Side-chain substitutions in a minibinder against a bacterial CYTH domain

The target is a bacterial CYTH domain-containing protein. The site spans a set of strands and a neighboring helix with its flanking loops, mixing hydrophobic and charged side chains. The binder is a helical protein of 65 residues. Every structure and outcome here comes from computation, with a predicted interface standing in for any laboratory measurement.

Target sequence: MAVEIERKFLVKGDAWRSLGQGKLYRQGYLASTQQRTVRVRVAGDRAYITIKGKSSGIARSEYEYEIPLGDAIEMLENLCDRPLIEKIRYRIDYQGLLWEVDEFMGENHGLIMAEVELADVDQSVVLPEWIGEEVSADPRYYNSNLAKHPFQSW

Starting binder: MTMPDRLYERTGSLEGMFAELDALAEKLAAFAARSNPEAGDPVELLEEQRRFFRGVAEAWAERNR

Predicted starting complex, target first:
Amino acid sequence: MAVEIERKFLVKGDAWRSLGQGKLYRQGYLASTQQRTVRVRVAGDRAYITIKGKSSGIARSEYEYEIPLGDAIEMLENLCDRPLIEKIRYRIDYQGLLWEVDEFMGENHGLIMAEVELADVDQSVVLPEWIGEEVSADPRYYNSNLAKHPFQSW
Amino acid sequence: MTMPDRLYERTGSLEGMFAELDALAEKLAAFAARSNPEAGDPVELLEEQRRFFRGVAEAWAERNR
Repeated sequence: MAVEIERKFLVKGDAWRSLGQGKLYRQGYLASTQQRTVRVRVAGDRAYITIKGKSSGIARSEYEYEIPLGDAIEMLENLCDRPLIEKIRYRIDYQGLLWEVDEFMGENHGLIMAEVELADVDQSVVLPEWIGEEVSADPRYYNSNLAKHPFQSW
Repeated sequence: MTMPDRLYERTGSLEGMFAELDALAEKLAAFAARSNPEAGDPVELLEEQRRFFRGVAEAWAERNR
């Protein structure tokens, strides 16, 4: 079990596109409640199941397990809630922190959102110039909620 | 369309849904054991996931009364 601590931001401009290489993510939810999400994800040619607990501020418990790709594809096609989330994720190292910039597709097309994972809740973060408004406290931007209420329907 | 909807379409009953969710919980415990054999007790993960999925199915059943 690990604790995930992250902050979420909107993105501005295009300077970030050259700072990392995009990878296709396809994901869906077996369950998505306020207490817990159970997510299946295919990222490139590898696949994972992630269980996330209830949030406390910007922190939440997280368990992630690599699973066979075939099992993941079957779950995405035959079991997970629809619609799925599809996005291109860019992983960018900026001043020693890993930033993940997600460019959403399909029903969430038009949304570009960045996340940074922190070692503790009080860690100071120097923001890259391509980072805009912080949206950490807005639950509409949670991936599990974007699956239920896609950006295109806001 | 939610996971409980899809399970009900396939199984036709709450008991069938619970059986499928128990099997899913067992699969999750197996993945956890393979991925990190020194991490916590897979039995605890299985029991927690079984309870969670049962709650999801029960809430679904209540909405579809």

Initially, the binder's first helix lies against target residues 77 to 82. Its second helix and the following loop cover target L30, I49 and residues 65 to 68, while its third helix faces the strands around R36. Each variant is compared with the parent sequence, meaning the best design so far.

The first variant, L45W, leaves predicted binding about the same. In the third helix, leucine rests against target Y65, and tryptophan keeps that contact while also reaching I51. There appears to be room for a large ring, but no reward for it, so the parent stays.

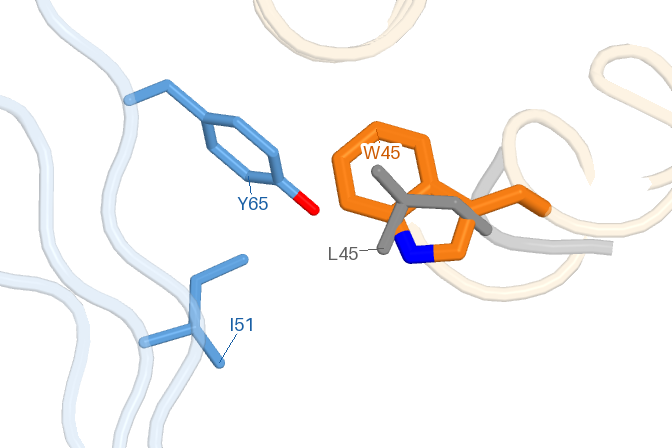
Binder L45W beside target I51 and Y65, with the old side chain in gray, the new one in orange and target residues in blue. Here and below, any dashes link polar atoms that lie close in one sampled model; the description keeps to bonds found in a majority of the models.

R6H, K27E and E48M together produce a large predicted loss, and the binder can no longer be placed reliably. In the parent, R6 hydrogen-bonds to the backbone of target E77 and C80, E48 forms a salt bridge with target R36, and K27 grazes target D71. Histidine has less reach than arginine, methionine cannot form a salt bridge, and glutamate could repel D71. Any of these might contribute.

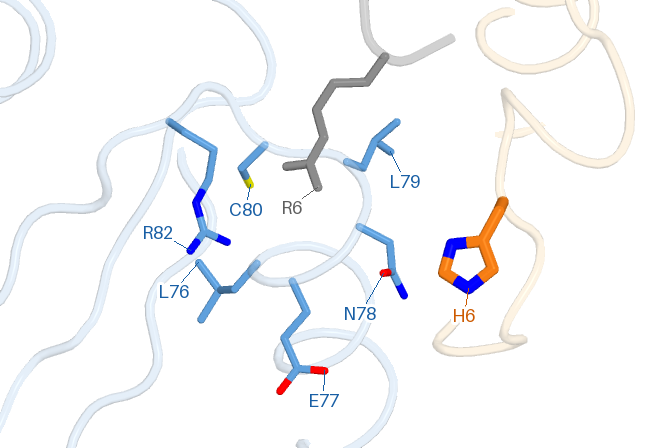
R6H laid onto the parent's pose, near target E77, N78, C80 and R82.

M1R with R34E makes no appreciable difference in the prediction and is not kept. Binder residue 1 hydrogen-bonds to target R82 backbone to backbone, which arginine does just as methionine did. R34, in the second helix, only brushes target P68, and the glutamate has no lasting contact.

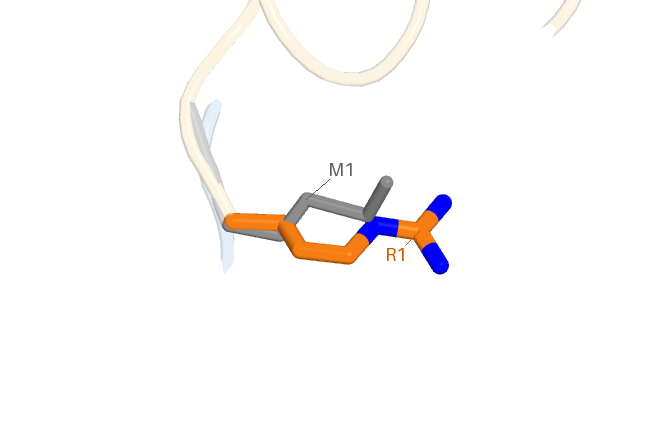
M1R, with no target residue close enough to be drawn.

The pair M3Y and R6K is predicted to diminish binding sharply, leaving no dependable pose. Binder M3 normally nestles against target L30 and L79, where a rigid tyrosine may fit poorly. Lysine preserves the charge of R6 but lacks the branched guanidinium group that suits bonding to several backbone oxygens at once. The two effects cannot be separated.

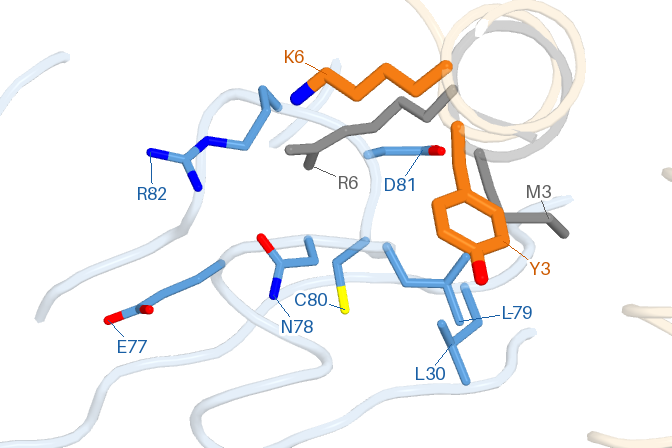
M3Y and R6K laid onto the parent's pose, near target L30, E77, L79, C80 and D81.

With F31H and S35A, the modelled interface deteriorates and the pose becomes uncertain. Binder F31, in the second helix, lies against target I49, I67 and P68, a nonpolar patch that may disfavor the more polar histidine. In the following loop, S35 touches target Y65 and hydrogen-bonds to the backbone of E66, and alanine has no hydroxyl to offer.

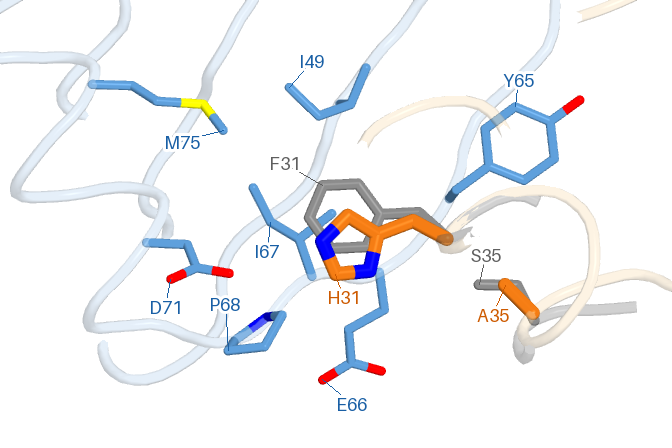
F31H and S35A near target I49, Y65, E66, I67 and P68.

A32M is predicted to boost binding. From the second helix, alanine touches only target Y65, whereas methionine also reaches I51, plausibly filling space between two hydrophobic side chains. Elsewhere, binder L28 gains contact with I51 and R10 bonds to the backbone of target N78, although M3 loses touch with L30. This variant becomes the parent sequence.

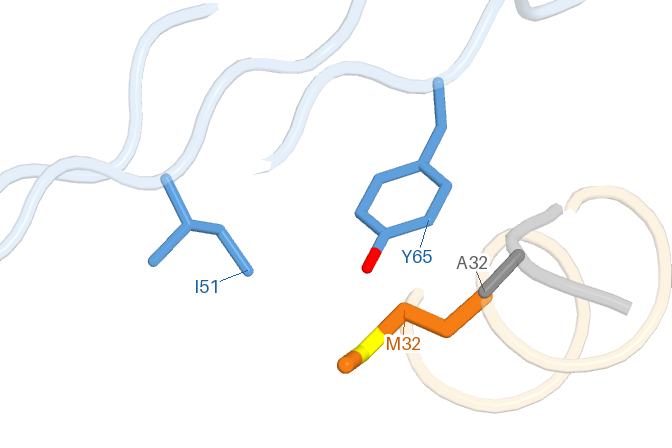
A32M beside target I51 and Y65.

The combination of M3Y, R6N and K27R underperforms heavily in silico, with no reliable placement. Binder M3 now rests on target L79, and K27 forms a salt bridge with D71. Arginine could in principle keep that bridge, so suspicion falls more on the bulky tyrosine and on asparagine, which is probably too short to reproduce the backbone bonds of R6.

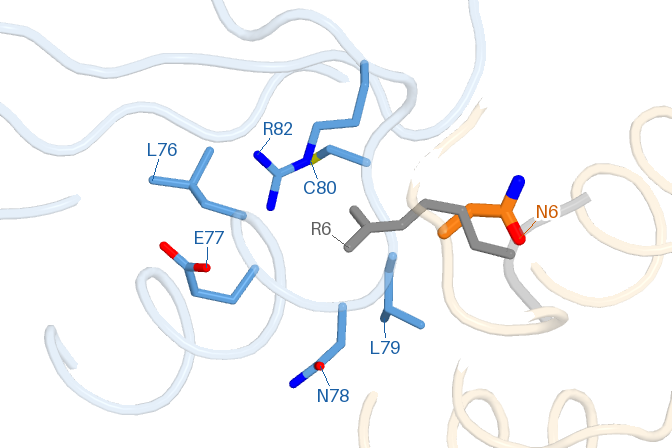
R6N near target E77, N78, C80 and R82.

R6E, L7F and L28F come out far behind in the prediction, again without a trustworthy pose. Although binder R6 sits near the like charge of target R82, an acid is a poor substitute for a donor to backbone oxygens. The phenylalanines may also crowd the places where binder L7 meets target L79 and L28 meets I49 and I51.

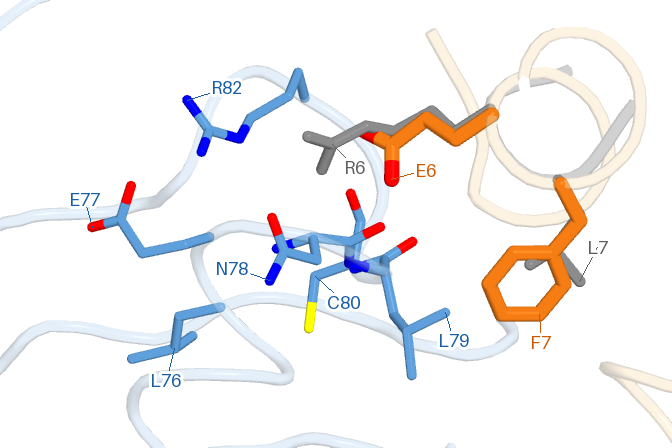
R6E and L7F laid onto the parent's pose, near target E77, L79, C80 and R82.

E48Y with F52W, both in the third helix, brings a steep predicted loss and no convincing pose. Tyrosine removes the charge that pairs with target R36. Tryptophan enlarges a ring already settled against target A31, R36 and V38. Lost pairing, crowding or both could be responsible.

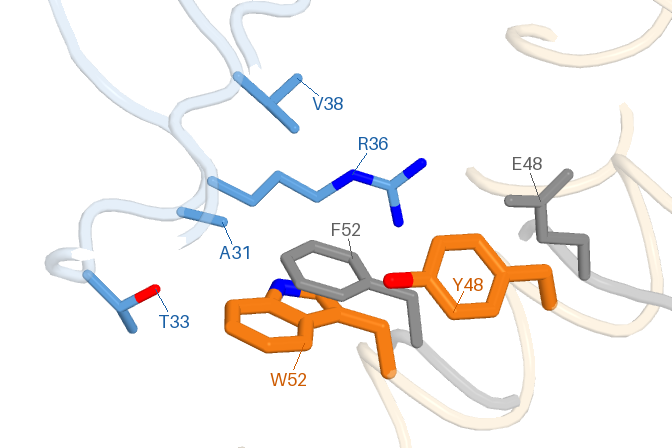
E48Y and F52W near target A31, T33, R36 and V38.

With A39R and E48D, the modelled interface improves. In the binder's loop, A39 has no stable partner, but arginine extends to target Y63. Aspartate keeps the salt bridge to target R36 on a shorter side chain. Binder F52 also gains contact with target Q35, and F53 with V38, while L28 loses I51 and F31 loses I49. Both substitutions are carried forward, with their individual shares unknown.

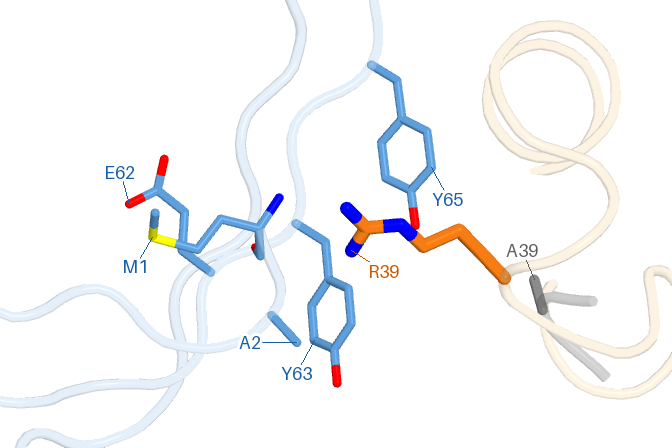
A39R near target E62, Y63 and Y65.

F53L alone is predicted to diminish binding greatly. The phenylalanine, in the third helix, packs against target L30 and V38, whereas leucine merely skims A31. Other contacts shift too, with binder M32 leaving I51 and R39 leaving Y63. Since leucine is also hydrophobic, the likely requirement is the size and shape of the ring.

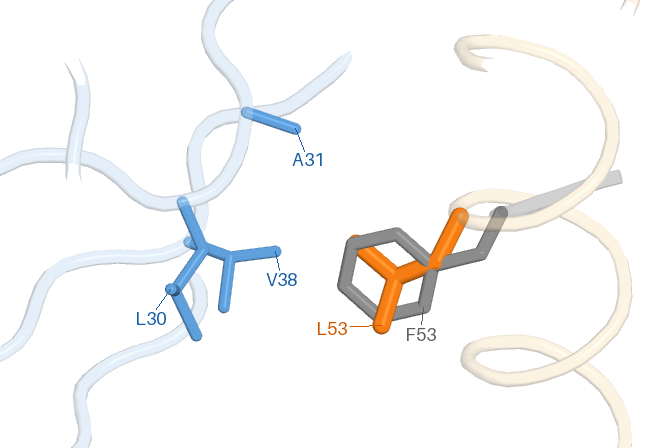
F53L near target L30, A31 and V38.

A variant carrying F31I, S35Q and L46A outperforms the parent in silico and replaces it. Binder F31 has been touching target I67, P68, D71 and M75, while isoleucine settles against Y65 instead. Glutamine keeps the serine's contact with Y65 and its bond to the E66 backbone. Position 46 has no persistent target contact in either form. Position 31 evidently need not be aromatic, but no single substitution can be credited.

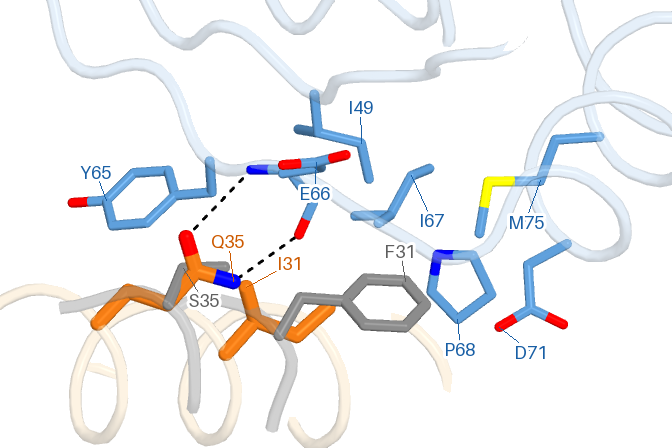
F31I and S35Q near target Y65, E66, I67, P68, D71 and M75.

M1R, now on its own, leaves the prediction essentially level and is not adopted. The bond to target R82 persists, as expected for an interaction that uses only the main chain.

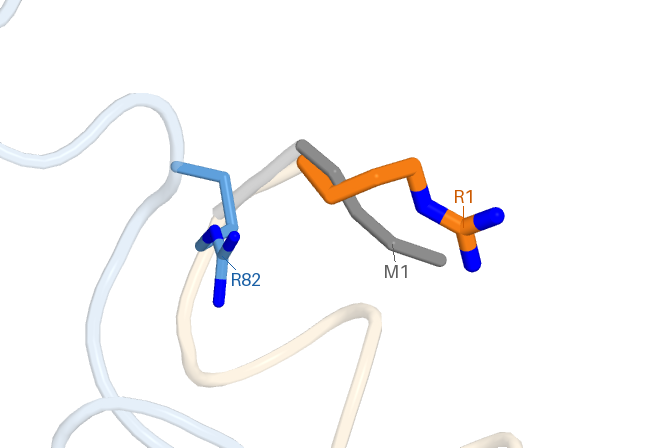
M1R beside target R82.

M1R combined with A25S yields a predicted gain and becomes the parent sequence. Residue 1 keeps its backbone bond, and position 25, in the second helix, makes no steady target contact as alanine or serine. Binder K27, L45 and Q49 pick up contacts with target D71, Y63 and I51, respectively, while L28, M32 and R39 lose ones with I49, I51 and Y65. Because M1R alone is neutral on the same parent, the serine or the pairing seems to matter, though direct contacts do not explain how.

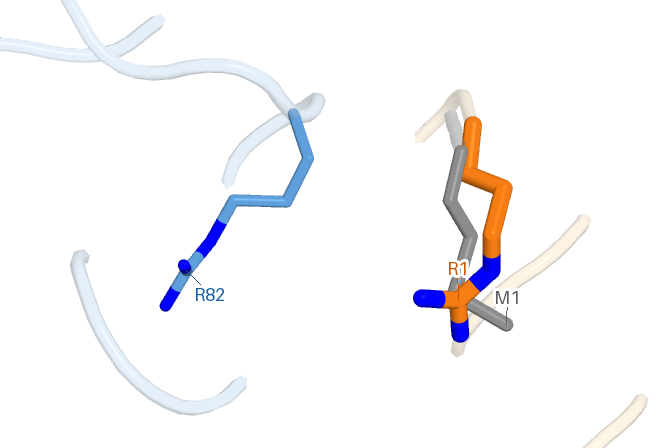
M1R, from the variant that also carries A25S, beside target R82.

R39E scarcely alters predicted binding, so arginine stays. By now binder R39 hydrogen-bonds to the backbone of target E64, while glutamate only grazes target M1 and Y63, and binder L28 regains I49. Tolerance of a charge reversal suggests that this loop position contributes little in the current parent.

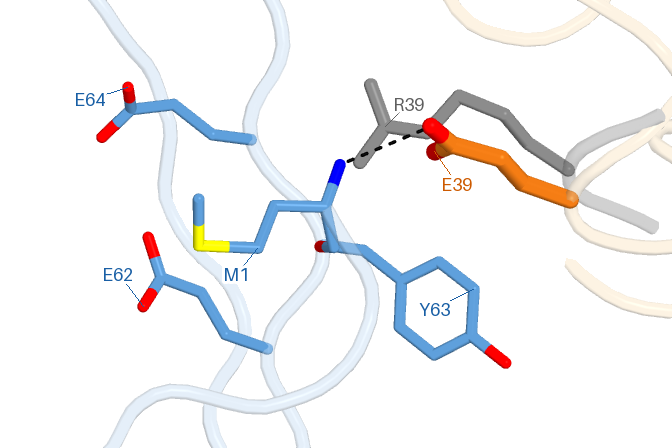
R39E near target M1, E62, Y63 and E64.

Under M3G and I31K, the modelled interface deteriorates severely and no pose is dependable. Glycine removes the side chain that covers target L30 and L79 and may loosen the first helix, whose backbone bonds to target D81. Lysine brings a charge to where isoleucine meets target Y65 and I67. Both sacrifice hydrophobic packing, a plausible reason for the loss.

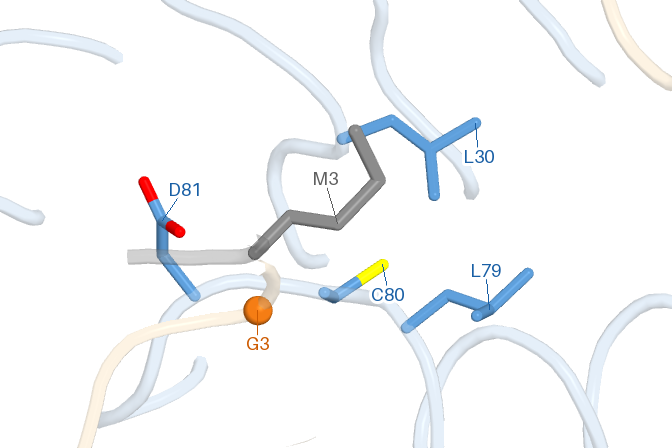
M3G near target L30, L79, C80 and D81.

R1I with D48L falls far behind in the prediction. Isoleucine preserves the backbone bond to target R82, but leucine gives up the salt bridge with R36 and finds no stable replacement. Binder K27 also loses its packing on D71, and F52 on target Q35, despite a few new contacts elsewhere. The missing acid is the likelier cause, although it is not tested alone.

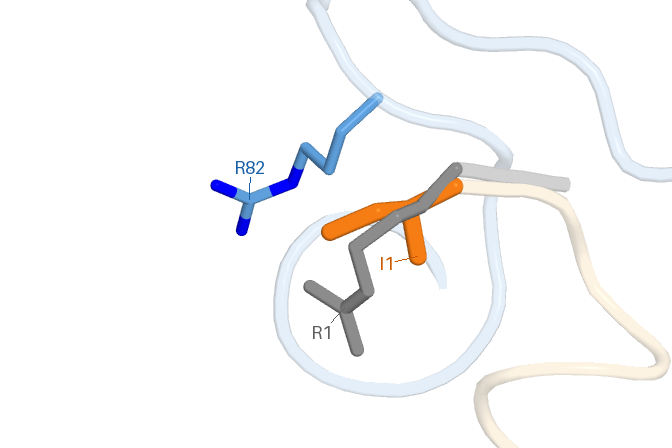
R1I beside target R82.

F52W and F53M together result in a large predicted loss. Tryptophan retains the contacts with target A31, T33, R36 and V38 but loses Q35. Methionine lets go of V38 and hardly reaches L30, and a new contact between binder V56 and target A31 does not compensate. This resembles F53L, though the tryptophan may contribute as well.

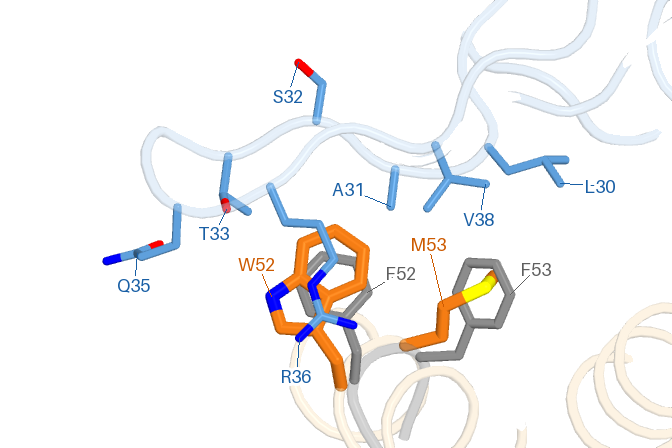
F52W and F53M near target L30, A31, T33, Q35, R36 and V38.

The best design overall carries M1R, A25S, F31I, A32M, S35Q, A39R, L46A and E48D. It comes out far ahead of the start in the prediction, with a confidently modelled interface.

Final binder: RTMPDRLYERTGSLEGMFAELDALSEKLAAIMARQNPERGDPVELAEDQRRFFRGVAEAWAERNR

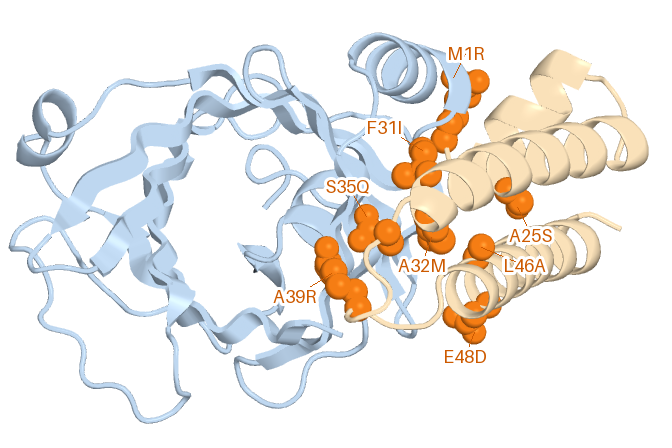
The final complex, with the target in pale blue, the binder in pale orange and side chains that differ from the start as orange spheres.

For this target, the predictions favor hydrophobic packing supported by a few specific polar contacts. The clearest single-substitution evidence supports phenylalanine at binder position 53, against target L30 and V38, and methionine over alanine at 32, beside target Y65. A nonpolar residue appears to suit 31, and methionine suits 3, against target L30 and L79. The favored designs also keep phenylalanine at 52 by target A31 and V38, an acid at 48 for target R36, arginine at 6 for the backbone of target E77 and C80, and lysine at 27 near target D71.

The predictions argue against leucine or methionine at 53, histidine or lysine at 31, tryptophan at 52, uncharged residues at 48, and replacing M3 or R6. Except for F53L, these cautions rest on combined substitutions and are less certain. Binder positions 1, 34, 39 and 45 tolerate quite different side chains in at least one variant each, and appear to offer the most freedom.